Nanobody substitutions at the surface of a RelE/StbE toxin

The surface that this nanobody covers on the bacterial RelE/StbE replicon stabilization toxin is built from strands and neighbouring helices. The strands present glutamates among nonpolar side chains, while the helices contribute tryptophans, glutamines, aliphatic residues and a lysine. All structures and binding outcomes described here are computed predictions, and none comes from an experiment.

Target sequence: MTYELEFDPRAWREWQKPGETVKKQFKNKLQQIVQNLRIESARLSDLPDCYKIKLKASGYRLVYQVRDSVVVVYVIAIGKREKAAVYHQANKRL

Starting nanobody: EVQLVESGGGVVQPGRSLRLSCAASGFTFSSYSMHWVRQAPGKGLEWIGNITRRGIRYYNPSLKSLVTISRDDSTNTLYLQMNSLRAEDTAIYYCARASGFLGFDPGYYDSWGKGTLVTVSS

Folding the sequences together gives this model.
Amino acid sequence: MTYELEFDPRAWREWQKPGETVKKQFKNKLQQIVQNLRIESARLSDLPDCYKIKLKASGYRLVYQVRDSVVVVYVIAIGKREKAAVYHQANKRL
Amino acid sequence: EVQLVESGGGVVQPGRSLRLSCAASGFTFSSYSMHWVRQAPGKGLEWIGNITRRGIRYYNPSLKSLVTISRDDSTNTLYLQMNSLRAEDTAIYYCARASGFLGFDPGYYDSWGKGTLVTVSS
């Protein structure tokens, strides 16, 4: 059974905001992590089983949680260019 | 062999409602995310929405208030309810099976039906 991607309702609304170039970059990164969902260098130590994807050029960040019980990668928050703001949003949504 | 057969299309007056069905066979329907997509005359494909294997629904924001997607895993059937139909909703409507991790994205469908035509005519 392959993991599926699900979005928090608020993250789904945030997914609609970036242009196609940014969405494509996120899709490429997500496809890369499907083989190893838990990359230590991307781990957010203050959030349970959560990891980040950062798009350097655009400043966008995506926070996801691995949910093994339902075989889901859950996208919690997506945002642009604040050092901890996206992580703070993700924490509020857990 | 995977088969997806849409039905329920036809000519309908503006303002009316219509429910489309998609009969699935040849695979374990309950294990896949399923999508509705449409193509109006002379236009590209437009994603309508999906329903995941867990029953979570995602919709195109421009269509969210007009459509509802549902599934019945006991009959292997996907549904699209459309309300308050307008002339611009005239299109061929397709159901599609998503594949893999990025299955929420239209570029990752691995199977489609032949489509069912909906014509909204005043």

Residues are numbered sequentially along each chain, without an antibody scheme. Those of the toxin are always marked as target residues, and the rest belong to the nanobody. Each trial is made from and compared with the baseline, the best design so far, which is initially the starting nanobody. Substitutions carry forward only when a variant becomes the baseline.

Trial 1 makes Y58->F/L102->F. In CDR2, Y58 hydrogen-bonds to the backbone of target F7 and rests against target F7 and W12, while L102 in CDR3 touches target K27, L30 and Q31. The variant is a far poorer predicted binder. It cannot be placed reliably on the target, and this pair alone does not distinguish the lost hydroxyl from the added bulk.

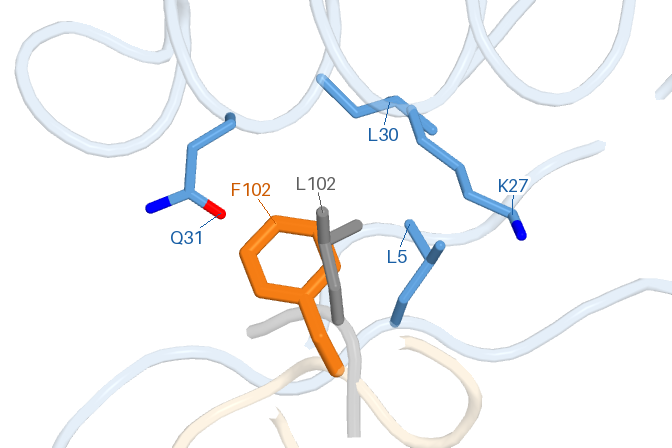
L102->F on the baseline pose near target L5, K27, L30 and Q31, with the old side chain gray, the new one orange and target residues blue. Each close-up shows one of several predicted models, with close polar atoms joined by dashes; only those that persist from model to model count as bonds in the text.

Trial 2 introduces R54->W/I56->D in CDR2. R54 forms a salt bridge with target E6 and lies against target V70, whereas I56 only grazes target E6. Predicted binding is far weaker, with no dependable binding geometry. Removing a positive charge and adding a negative one beside the same glutamate is a plausible cause.

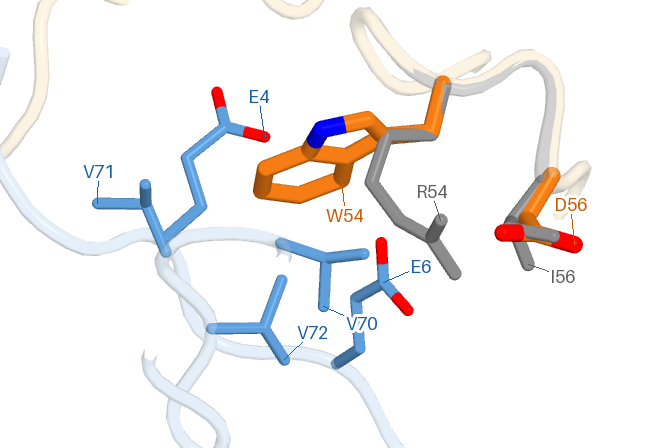
R54->W/I56->D overlaid on the baseline pose, with target E4, E6 and V70.

In trial 3, S33->N replaces a CDR1 serine that hydrogen-bonds to target E4. The variant ranks about level with the baseline. Asparagine hardly touches the glutamate, and R53 loses its hydrogen bond to the backbone of target V71, so neither bond appears essential.

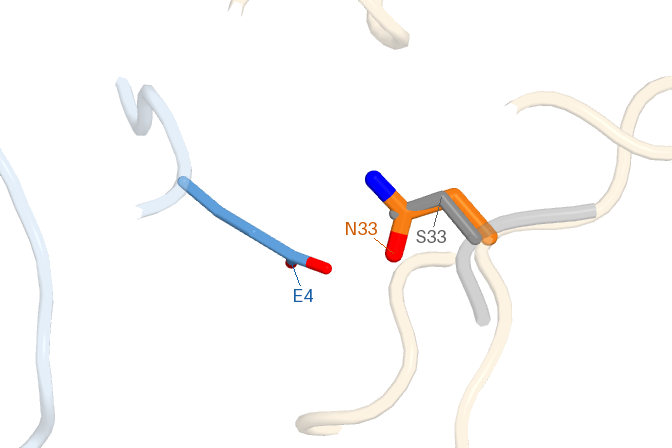
S33->N beside target E4.

Trial 4, F101->N, alters a CDR3 ring that contacts target Y3, E4, L5, L30, I33, V34 and V73. Predicted binding is essentially unchanged. N101 hydrogen-bonds to the backbone of target Y3 and leans on target E4, while L102 gains contact with target L5. These interactions may offset the lost nonpolar packing.

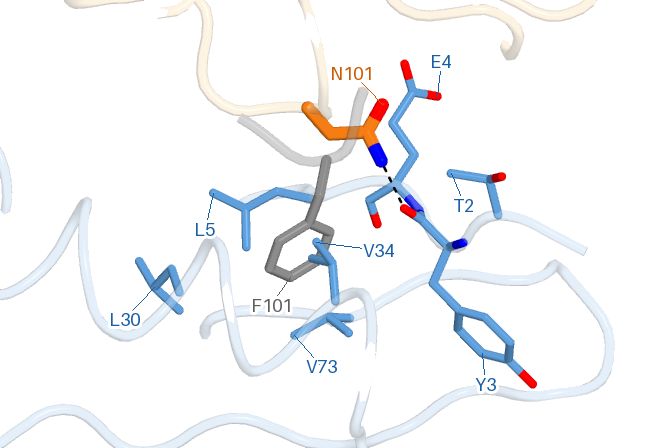
F101->N among target Y3, E4, L5, L30, V34 and V73.

Trial 5 combines I56->R/F101->Q, changing the isoleucine at the edge of target E6 and the ring that spans target L5, L30 and their neighbours. The ranking stays about the same. R56 forms a salt bridge with target E6, and Q101 has no persistent contact. Elsewhere, the R53 backbone bonds to target E4, L102 reaches target L5 and F104 reaches target K27. Gains may balance losses, or F101 may contribute less than its footprint suggests.

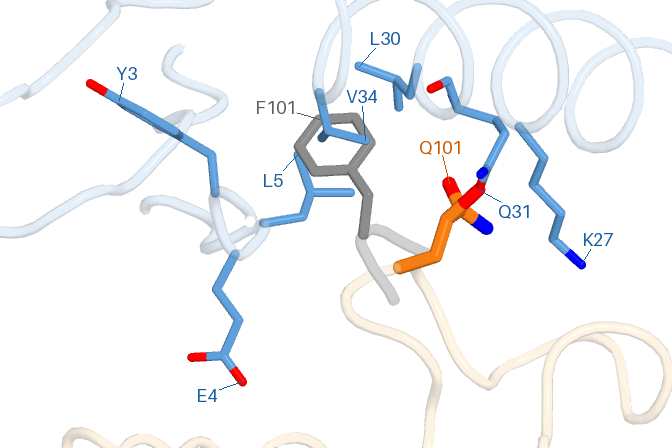
F101->Q with target Y3, E4, L5, L30 and V34.

Trial 6 tests R53->Y. This CDR2 arginine forms a salt bridge with target E4 and hydrogen-bonds to the backbone of target V70 and V71. The variant is expected to be a much weaker binder. Tyrosine retains only the bond to target V70, which points to the lost pairing with the glutamate as the likely cost.

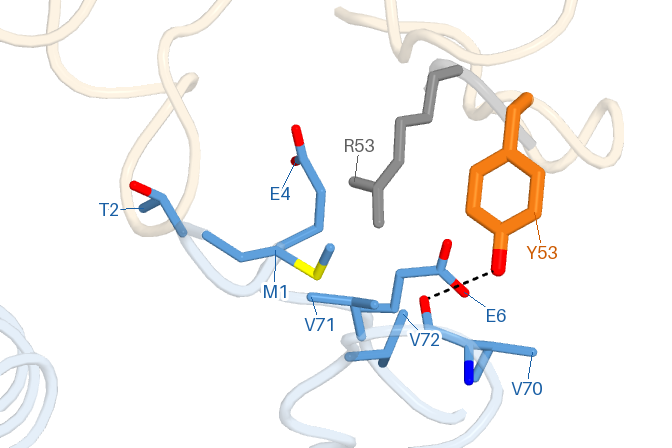
R53->Y near target E4, V70 and V71.

Trial 7 makes T52->V/R54->Y. T52 in CDR2 sits at the fringe of target E4 and E6, and R54 pairs with the latter. The design ranks far lower and has no reliable placement. Loss of the salt bridge could account for this, although the effect of valine is not separated.

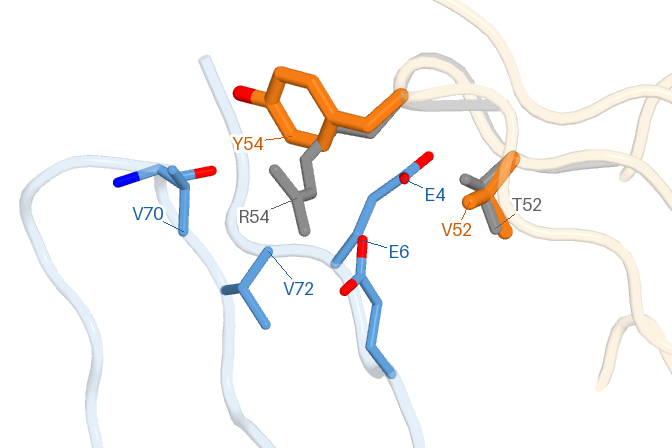
T52->V/R54->Y overlaid on the baseline pose, with target E4, E6, V70 and V72.

Trial 8 takes R54->Y alone, replacing the arginine that meets target E6 and V70. Predicted binding is again far weaker, and the pose remains uncertain. This substitution is therefore sufficient for a large loss, probably because a neutral ring cannot supply the charge that complements the glutamate.

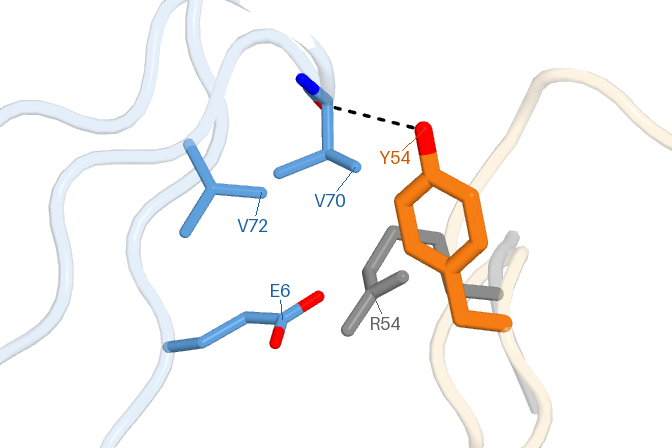
R54->Y beside target E6, V70 and V72.

In trial 9, R54->I/Y58->V changes both the partner of target E6 and the tyrosine lying on target F7 and W12. The result is a poorer predicted binder. The nanobody adopts a different pose, with I54 against target L5, F7, W12, W15 and K27, its backbone bonded to that lysine, and V58 beside target T2. The shift suggests that the original residues help set the orientation.

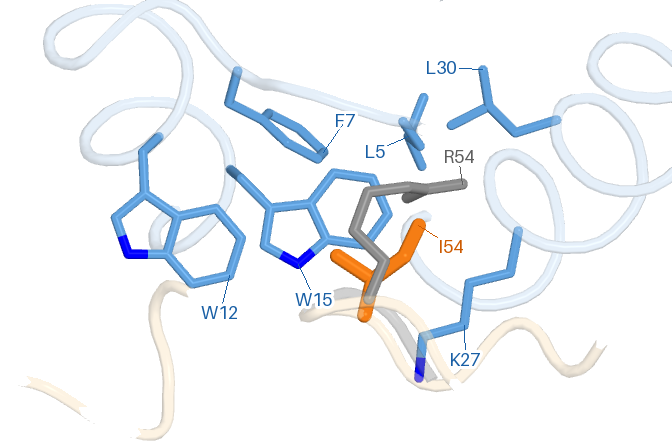
R54->I with the earlier binder overlaid on the new pose, near target L5, F7, W12, W15 and K27.

Trial 10 introduces I56->L/F104->W. I56 makes marginal contact with target E6, and F104 in CDR3 lies against target L5, F7 and W15. The variant ranks alongside the baseline. L56 settles against target E6, W104 touches target F7, W15 and K27, and L102 loses target Q31. The pair seems to exchange contacts without a net benefit.

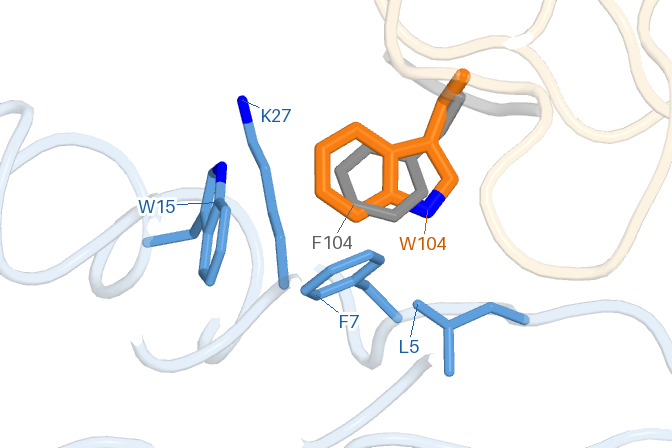
F104->W among target L5, F7, W15 and K27.

Trial 11, S31->Y, enlarges a CDR1 residue that has no lasting contact with the target. There is no appreciable change in predicted binding. Both Y31 and R53 now touch target M1, but a chain terminus may be too mobile or exposed to reward such packing.

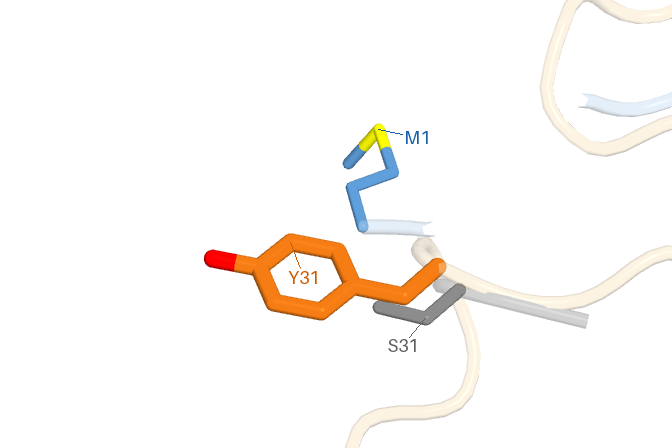
S31->Y beside target M1.

Trial 12 isolates Y58->V, replacing the tyrosine that bonds to the backbone of target F7 and contacts target F7 and W12. The design ranks lower. Valine keeps only the contact with target W12, while T52 and I56 close in on target E6, the threonine forming a hydrogen bond. These gains apparently fall short of replacing the interactions with target F7.

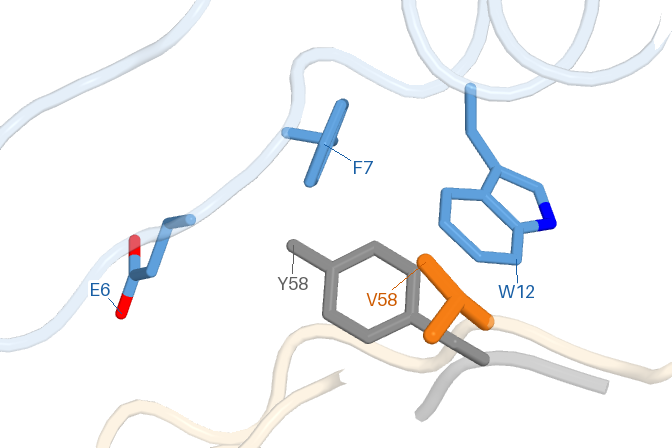
Y58->V near target E6, F7 and W12.

Trial 13 makes Y58->K at the same site on target F7 and W12. A far weaker binder is expected. Lysine reaches target W12, but it neither preserves the backbone hydrogen bond nor pairs with nearby target E6. A flexible, charged chain seems a poor replacement for a hydroxyl held on a rigid ring.

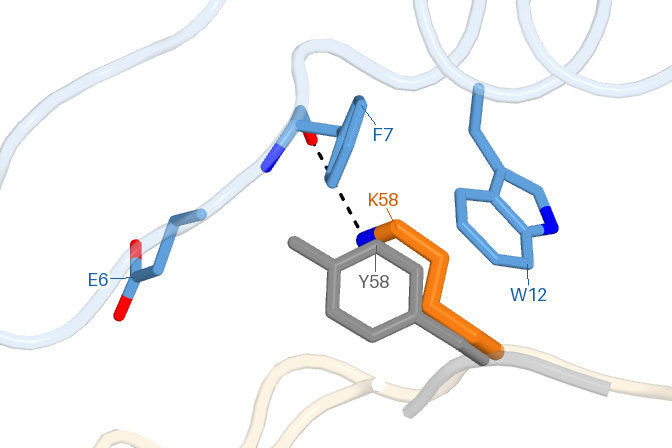
Y58->K near target E6, F7 and W12.

Trial 14, Y58->F, keeps the ring that meets target F7 and W12 and removes only its hydroxyl. The variant ranks far lower, and no trustworthy pose emerges. This implicates the hydrogen bond to the backbone of target F7, which none of the replacements retains. Why valine costs less is uncertain, though the accompanying contacts with target E6 may compensate in part.

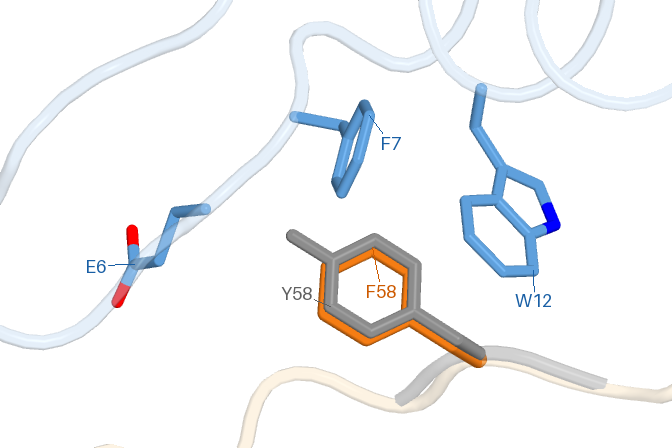
Y58->F overlaid on the baseline pose, with target E6, F7 and W12.

In trial 15, Y59->D changes the adjacent CDR2 tyrosine, which only brushes target W12. Predicted binding holds about steady. Aspartate makes similarly faint contact, consistent with a peripheral position.

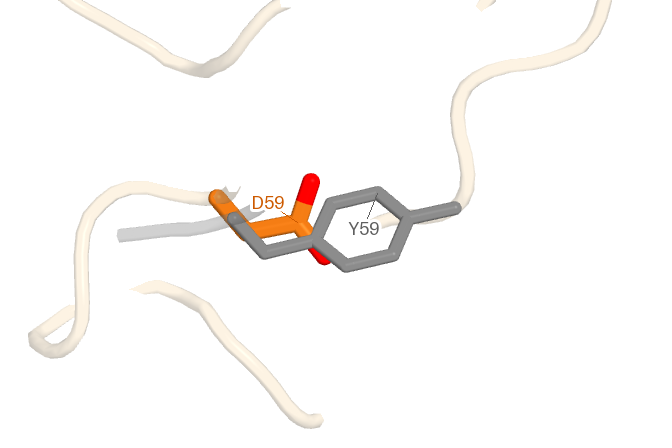
Y59->D, with no target residue close enough to be drawn.

Trial 16 combines R53->F/L102->D. R53 engages target E4 and the backbone of target V70 and V71, and L102 lies along target K27, L30 and Q31. The variant is a poorer predicted binder. F53 touches target E4 without a salt bridge, and D102 brings a like charge near that glutamate. F101 also trades target Y3, E4 and V73 for target Q31. Lost attraction and added repulsion may both contribute.

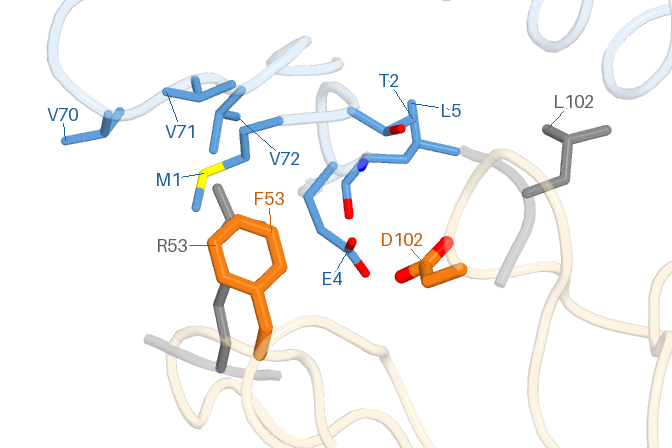
R53->F/L102->D with target E4, L5, V70 and V71.

Trial 17 makes S33->V/R57->T. S33 hydrogen-bonds to target E4, while R57 in CDR2 has no consistent partner on the target. The variant ranks higher and becomes the baseline, carrying both substitutions forward. V33 scarcely reaches target E4, T57 makes no sustained contact, and R53 loses its bonds to the backbone of target V70 and V71. The contacts do not explain the gain, and neither substitution can be credited alone.

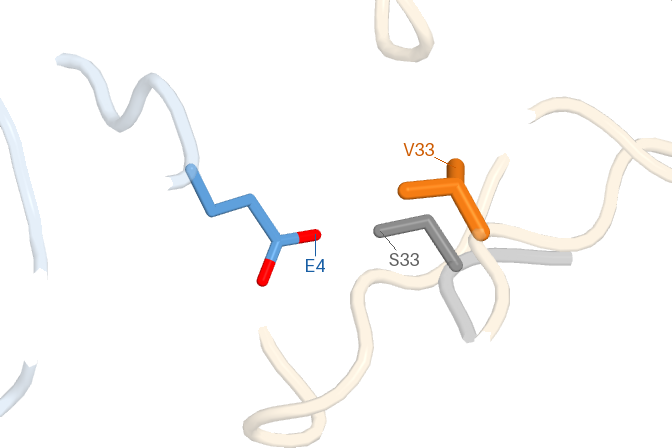
S33->V beside target E4.

Trial 18 applies F101->I/L102->V to this new baseline. F101 spreads over the patch around target L5, L30, V34 and V73, and L102 here touches target K27 and Q31. Predicted binding is much weaker. I101 retains only target V34, while V102 contacts target Q31 and V34. The smaller, beta-branched pair may be unable to reach the strands, which L102 does when position 101 is asparagine or glutamine.

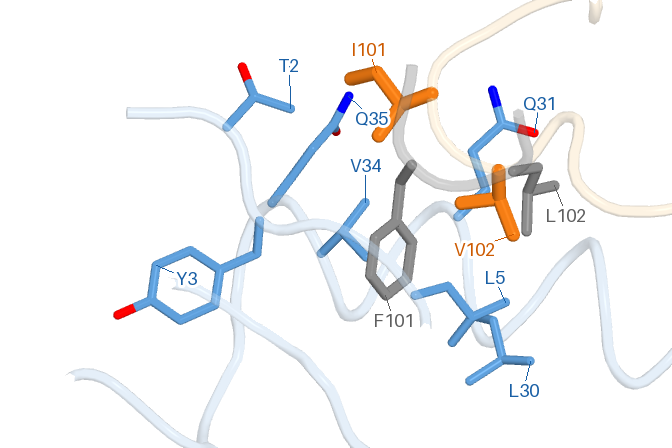
F101->I/L102->V among target Y3, L5, L30, Q31 and V34.

Trial 19, D105->F, replaces a CDR3 aspartate that forms a salt bridge with target K27. The variant is a far better predicted binder and becomes the baseline. F105 lies against target L5, F7, W15, K27 and L30. Meanwhile, F104 gives up target W15, and R53 regains its bond to the backbone of target V71. Burying this largely nonpolar patch probably outweighs the lost charge pair, and the hydrocarbon portion of the lysine can itself support a ring.

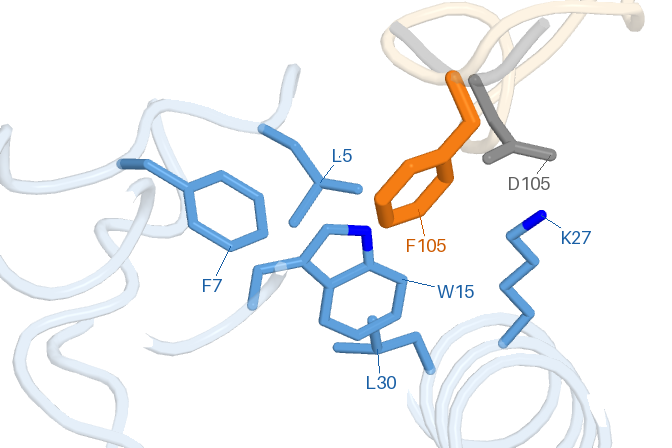
D105->F among target L5, F7, W15, K27 and L30.

The best design overall carries S33->V/R57->T/D105->F. It ranks far higher than the starting nanobody, and its interface is predicted with confidence.

Final nanobody: EVQLVESGGGVVQPGRSLRLSCAASGFTFSSYVMHWVRQAPGKGLEWIGNITRRGITYYNPSLKSLVTISRDDSTNTLYLQMNSLRAEDTAIYYCARASGFLGFFPGYYDSWGKGTLVTVSS

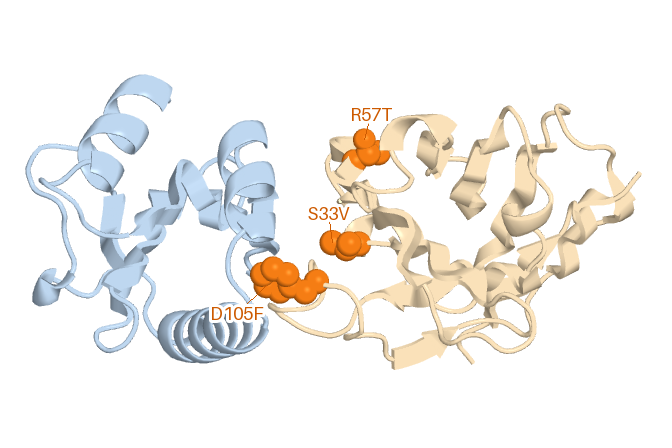
The final complex, with the target pale blue, the nanobody pale orange and the side chains that differ from the start as orange spheres.

On the strands of this target, the predictions favor specific polar partners: arginine at position 53 for target E4, arginine at 54 for target E6, and tyrosine at 58, whose hydroxyl can reach the backbone of target F7 while its ring rests on target W12. Where strands meet helices, they favor nonpolar coverage by CDR3, most clearly phenylalanine at 105 against target L5, F7, W15, K27 and L30. F101, L102 and F104 extend this coverage, although variants with an amide at 101 or tryptophan at 104 rank about level with their baseline. Valine at 33 and threonine at 57 are favored as a pair, for reasons that remain unclear.

The predictions argue against replacing R53 or R54 with neutral aromatic or aliphatic residues, removing the hydroxyl of Y58, or shortening 101 and 102 together to beta-branched side chains. Acidic residues near target E4 and E6 also look unfavorable, though that evidence comes only from paired substitutions. The changes tried at peripheral positions 31 and 59 offer no predicted advantage.